# Shaping a nanobody against apolipoprotein D

Our starting design was a nanobody that sat against apolipoprotein D from Diprioninae sawflies, mainly through its CDR3 loop.

Target: MQWFALPLLFVSGSLAQLTGWGDCPTVTSMTDFVPASYMGLWYESYRTVAIFEAGAVCVTATYTLNDNGTVTVENSAKSVLLGSSSITGLATIVGDSDNGILSVKFSSLPFVASYQVLDTDYTNWASVFSCTKFGLFNLQFYWVLTRDQSPLTTILDEAFAVYTTNGLKTKYLAQTNQTGC

Starting nanobody: QVQLVESGGGLVQAGGSLTLSCVASGRTSSIGAMGWFRQAPGKEREFVAAIRRIGGKTNYADSVKGRFTISRDDAKNTVYLQMNSLKPEETAVYYCAAEVPGLEGLTLVFTLYWGQGTQVTVSS

Co-folded model of the target and the binder:
Amino acid sequence: MQWFALPLLFVSGSLAQLTGWGDCPTVTSMTDFVPASYMGLWYESYRTVAIFEAGAVCVTATYTLNDNGTVTVENSAKSVLLGSSSITGLATIVGDSDNGILSVKFSSLPFVASYQVLDTDYTNWASVFSCTKFGLFNLQFYWVLTRDQSPLTTILDEAFAVYTTNGLKTKYLAQTNQTGC
Amino acid sequence: QVQLVESGGGLVQAGGSLTLSCVASGRTSSIGAMGWFRQAPGKEREFVAAIRRIGGKTNYADSVKGRFTISRDDAKNTVYLQMNSLKPEETAVYYCAAEVPGLEGLTLVFTLYWGQGTQVTVSS
Repeated sequence: MQWFALPLLFVSGSLAQLTGWGDCPTVTSMTDFVPASYMGLWYESYRTVAIFEAGAVCVTATYTLNDNGTVTVENSAKSVLLGSSSITGLATIVGDSDNGILSVKFSSLPFVASYQVLDTDYTNWASVFSCTKFGLFNLQFYWVLTRDQSPLTTILDEAFAVYTTNGLKTKYLAQTNQTGC
Repeated sequence: QVQLVESGGGLVQAGGSLTLSCVASGRTSSIGAMGWFRQAPGKEREFVAAIRRIGGKTNYADSVKGRFTISRDDAKNTVYLQMNSLKPEETAVYYCAAEVPGLEGLTLVFTLYWGQGTQVTVSS
């Protein structure tokens, strides 16, 4: 009893970076994605956490569709000591515009990140996935974005179901603090 | 990794002054801001003062404005808190904190590092 219960309680902490061996998992993105309907302000409601001590509050992403078909990305967050901070990037649609697959580059950083909208209803929620291969393993990131800062649990349930339908585990998603904004 | 070591706490009479020091070591070039918090017995830890690395802008809790001054010495990776006109209710453990910005995927994140704390006791 003691040895079985103690290991389970200890392992249940949210300290591990979400990783896998080899290539990124195959996931299904949308086939009817409408970029113009996806634009505007999104709150980060949940995300995967890599470092327990790392955090941010009042996290938002704002997307603006440009005339040339690219997307301006402004990701913002608030911290205890630094206050409000933001980083600006450019997203480029990869392949057909209806698949929800983008490539994001922040102007201050030398690398490009994948951005895959697994599903969204445009007006309440979005389930986003990113994966990067790093040597013999991959690093995975999940984001649940919502239009409301304090979404209803039914909205969250819809967004979380997208991950489970794709065979992805939701236990690694942690709630982002949206208070004091 | 960032490590923080406070010093300068002690016993002082009301109306007196005290200077706290906090030395940062490790990946100090990654620090975006440093600051001070305090925790009195039976109370929650509260913000006192902060200073940004870039631009050197400062921020103070209302209760200490005009009496406390935060400053930094970049060459020594040290932040100071000058506390003047101390009141008995400012008796607390004072903690140094450092905040390191970064990215987790596409999210801006901030890692907050804490020192061990230094006791300040203000006698009546």

Numbering runs sequentially along each chain, without an antibody scheme. The binder's Leu106 lay among target Val104, Phe106, Tyr115 and Trp143, while its Leu108 and Phe110 rested on the strands around target Ala77 and Ser85. Its framework and CDRs also cradled the target loop bearing Leu81 and Leu82.

However plausible they look, all these structures and binding effects were computed, not measured. Each design was built on the incumbent, the best so far, and compared with it.

## L106R/F110Y

Scoring L106R/F110Y suggested poorer binding. The pose changed: Arg106 left the hydrophobic pocket for the backbone of target Thr170, Leu173 and Gln175, and Tyr110 moved to target Val57 and Val80. Burying a charge was probably too costly.

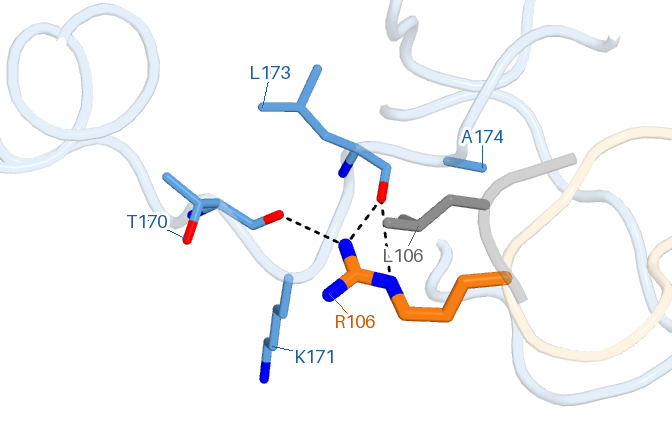
L106R near target Thr170 and Leu173, with the old binder laid onto the new pose, the old side chain gray, the new orange and target residues blue. In every panel, a dashed line is a polar contact in that particular model; the description keeps to bonds found in a majority of the models.

## L106S/T111G

What L106S/T111G produced was much weaker predicted binding. No reliable pose emerged. Thr111 had only grazed the target, so I suspected serine, too small and polar to fill leucine's pocket, though glycine could also have loosened the loop.

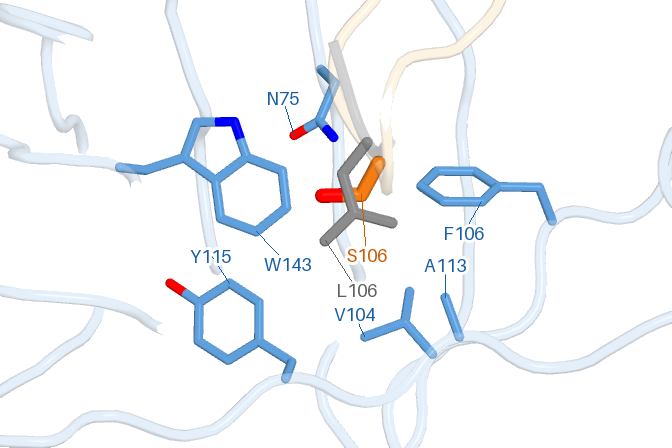
L106S with target Val104, Phe106, Tyr115 and Trp143.

## R52N/L106F

Once R52N/L106F was in the sequence, predicted affinity was higher. Phe106 kept leucine's contacts, including a backbone hydrogen bond to target Asn75, and also reached target Ala113, Ser114 and Phe141. Asn52 packed against target Leu82, whose backbone arginine had hydrogen-bonded. A fuller pocket seemed the likely explanation, though neither substitution was tried alone. This became our incumbent.

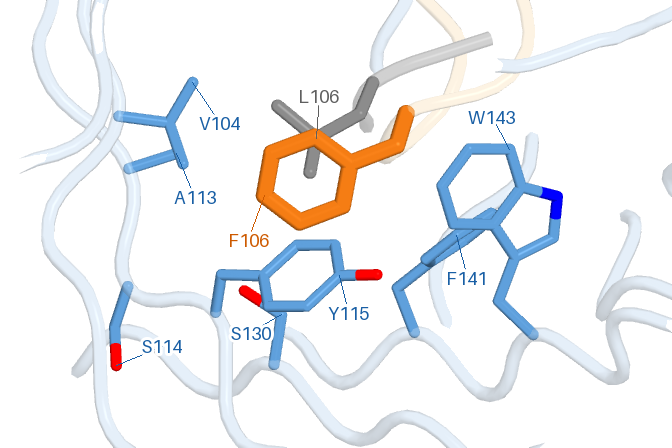
L106F with target Ala113, Tyr115, Phe141 and Trp143.

## F106Y/L108F

The F106Y/L108F variant was modelled as a far weaker binder than the incumbent. Yet Tyr106 added hydrogen bonds to the backbone of target Ala113 and Ser114, and Phe108 extended leucine's reach to target Val59, Asn75 and Ser85. Those contacts did not explain the loss; crowding or a buried hydroxyl might.

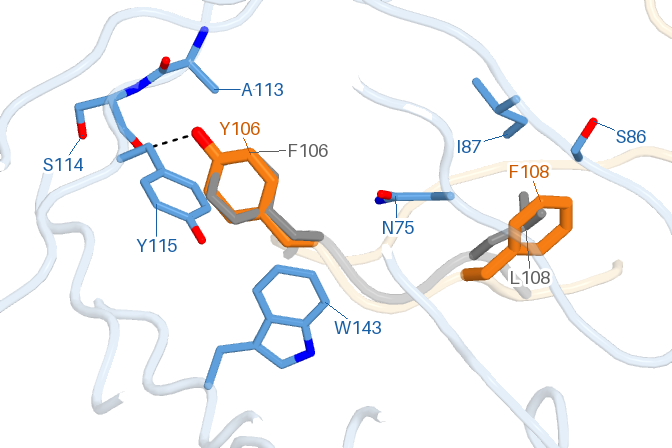
F106Y/L108F with target Asn75, Ile87, Ala113 and Ser114.

## T107D/F110L

Under T107D/F110L, predicted binding was essentially unaffected, so the incumbent stayed. Asp107 traded threonine's hydrogen bond to target Glu44 for a salt bridge with target Arg47, but brought like charge near Glu44; the effects perhaps cancelled. Leu110 held target Ser79 and Ser85 while releasing Ala77 and Lys78.

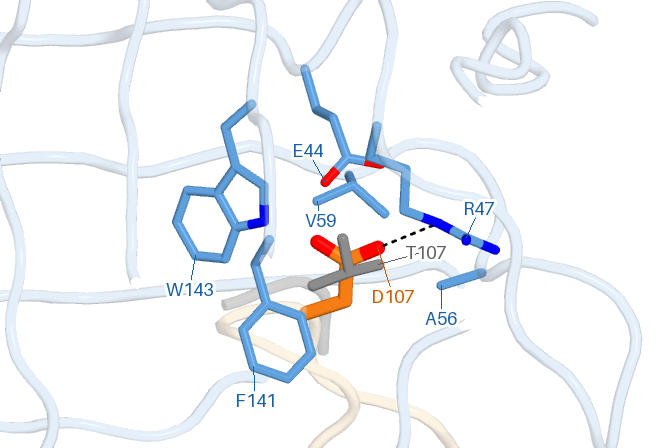
T107D with target Glu44 and Arg47.

## K57H/T107V

Scoring K57H/T107V suggested much poorer binding. His57 lost lysine's hydrogen bond to the backbone of target Leu82. Val107 touched target Arg47, Val59 and Trp143 but, lacking threonine's hydroxyl, could not bond to Glu44. Either polar loss may have mattered.

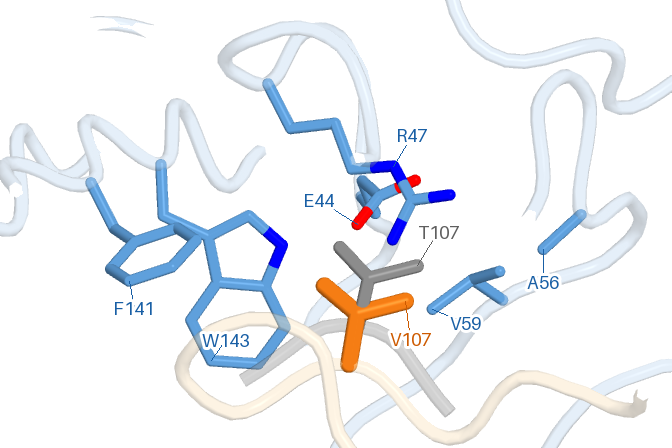
T107V with target Glu44, Arg47, Val59 and Trp143.

## L108Q/F110T

What L108Q/F110T produced in the model was far weaker binding. Gln108 hydrogen-bonded to the backbone of target Asn75 but lost Ser86. Thr110 merely skimmed the surface, where phenylalanine had covered target Ala77, Lys78, Ser79 and Ser85. The new bond apparently could not repay the lost hydrophobic packing.

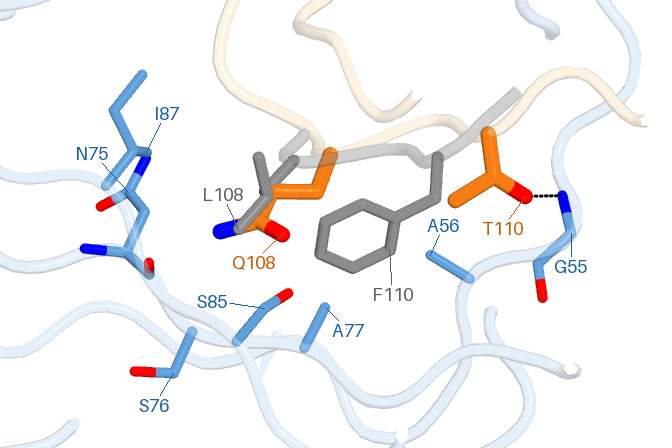
L108Q/F110T with target Asn75, Ala77, Ser85 and Ile87.

## E99N/F110H

With E99N/F110H in place, predicted affinity was much lower. The pose shifted. Asn99 still bonded to target Ser79 but lost glutamate's bonds to the backbone of Val80 and Leu81. His110 bonded to target Ser85 but left Ala77 and Lys78. The grip on this loop seemed to have slackened.

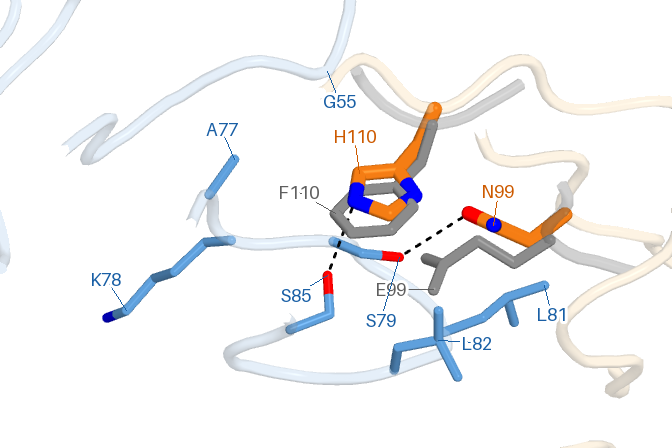
E99N/F110H with target Ser79, Leu81 and Ser85.

## A33V/T107D

The A33V/T107D variant was predicted to bind far more weakly than the incumbent. It had no dependable pose. Asp107 had been tolerated alongside Leu110, so suspicion fell on Val33, which may have crowded target Leu81 and Leu82 where alanine had fitted.

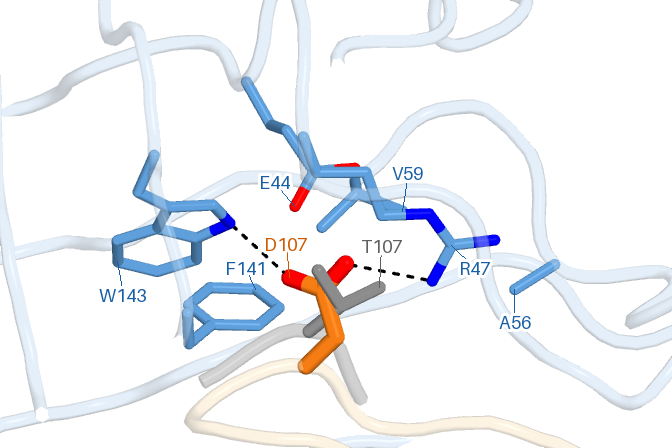
T107D with target Glu44, Arg47 and Val59.

## N52W/T107W

Under N52W/T107W, computed binding was far worse. The complex could not be modelled with confidence. Asn52 had lain against target Leu82, and Thr107 against target Glu44 and Val59; either site may have lacked room for tryptophan.

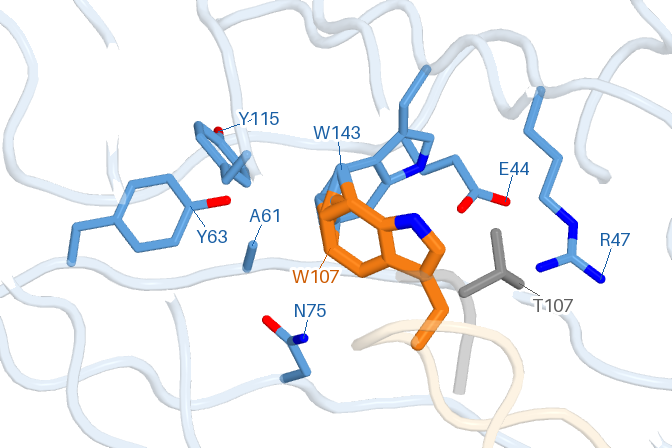
T107W with target Glu44, Arg47 and Trp143.

## G35E/E104L

Scoring G35E/E104L suggested far poorer binding. The placement became uncertain. Gly35 had brushed target Leu81, and Glu104 had rested on target Gly13 and Ala16. Forcing a charged side chain beside Leu81 was a plausible cause, but we could not separate the substitutions.

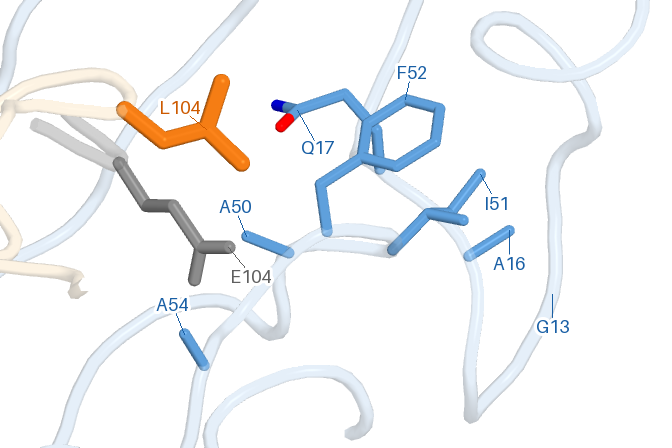
E104L with target Gly13, Ala16 and Ile51.

## V109M/F110Q

What V109M/F110Q produced was a large drop in predicted binding. No convincing pose remained. Val109 had scarcely met target Ala56, so the likelier cause was trading Phe110's ring, spread across target Ala77 to Ser79, for polar glutamine.

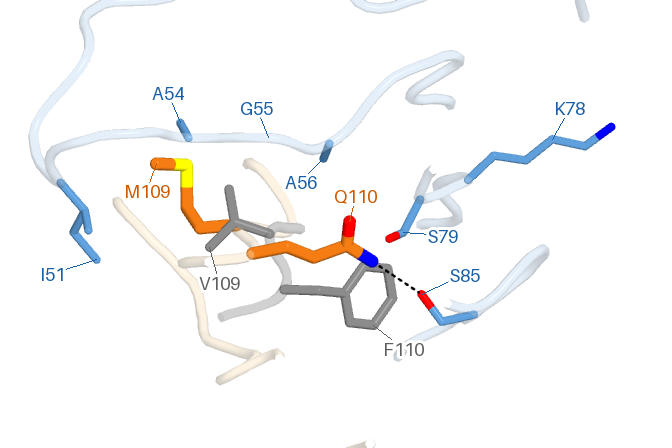
V109M/F110Q with target Ala56, Lys78, Ser79 and Ser85.

## K57R/L112Y

Once K57R/L112Y was introduced, predicted affinity rose. Arg57 kept lysine's hydrogen bond to the backbone of target Leu82 and added another at Ser84. Tyr112 packed against target Val80, as leucine had, and also bonded to its backbone. Both plausibly helped secure the loop, although Glu99 lost its own bond to target Val80. We carried both forward in the new incumbent.

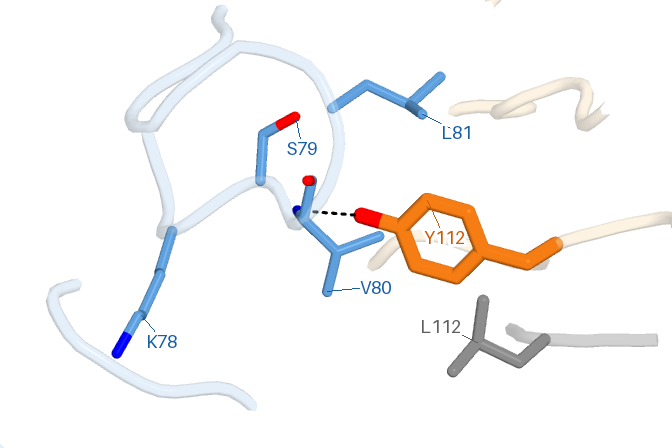
L112Y with target Ser79, Val80 and Leu81.

## F106W/L108M

The F106W/L108M variant came out as a much weaker predicted binder than the incumbent. Trp106 additionally touched target Phe106 and Ser114, but Met108 lost target Ser86 and Ile87, and Thr107 lost its packing against target Glu44 and Val59. The larger ring may have displaced its neighbours.

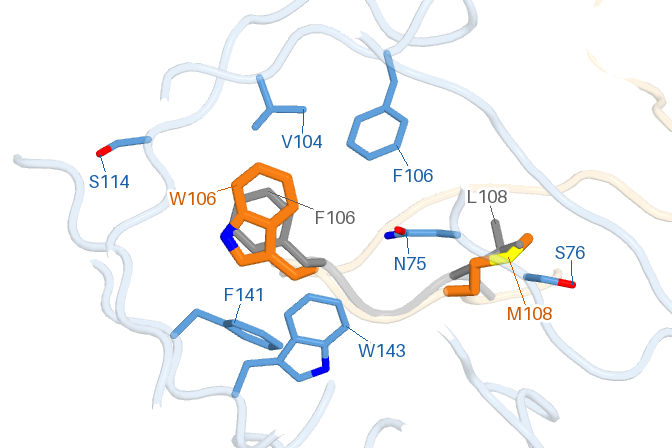
F106W/L108M with target Asn75, Phe106, Phe141 and Trp143.

## I51R/L103Y

Under I51R/L103Y, predicted binding was worse. Arg51, like isoleucine, hardly reached target Leu82. Tyr103 kept leucine's contacts with target Ile87 and Leu109 but lost target Phe106, perhaps fitting that greasy patch less well. Replacing the normally inward-facing Ile51 could also have unsettled CDR2.

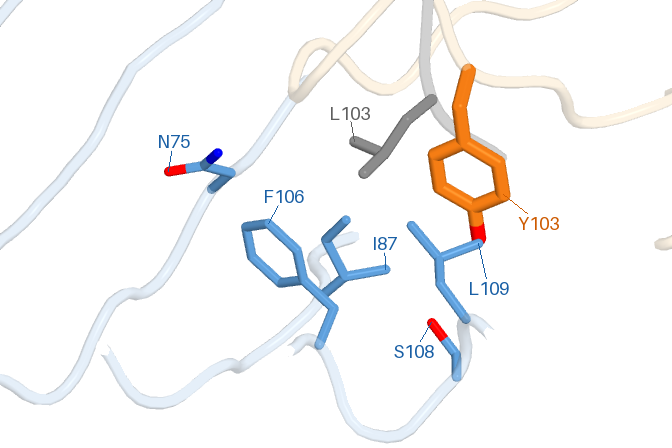
L103Y with target Ile87, Phe106 and Leu109.

## The final design

Our best design carried R52N/K57R/L106F/L112Y. It was predicted to bind far better than the start, with a confidently modelled interface.

Final nanobody: QVQLVESGGGLVQAGGSLTLSCVASGRTSSIGAMGWFRQAPGKEREFVAAINRIGGRTNYADSVKGRFTISRDDAKNTVYLQMNSLKPEETAVYYCAAEVPGLEGFTLVFTYYWGQGTQVTVSS

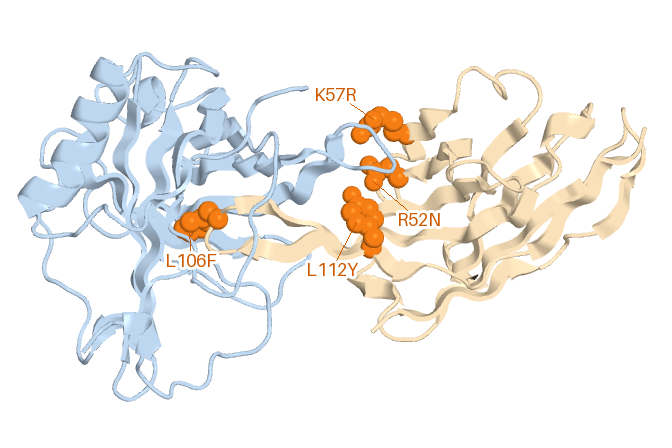
The whole final complex, with the target pale blue, the binder pale orange and side chains that differ from the start as orange spheres.

## What the target wants

With every substitution made in a pair, these preferences remained inferences. The predictions favored a hydrophobic anchor at binder position 106, with phenylalanine filling the pocket lined by target Tyr115, Phe141 and Trp143. Around it they favored leucine at binder positions 103 and 108, a small polar residue such as threonine at 107 facing target Glu44, and phenylalanine or possibly leucine at 110.

They also favored clasping the target loop from Ser79 to Ser85, with hydrogen bonds from binder Arg57, Glu99 and Tyr112, and with binder Ala33 and Gly35 left small to make room for target Leu81 and Leu82.

They argued against polar or charged replacements at binder positions 106, 108 and 110, and against tryptophan at 106 or 107. Extra contacts alone were no guarantee of better predicted binding.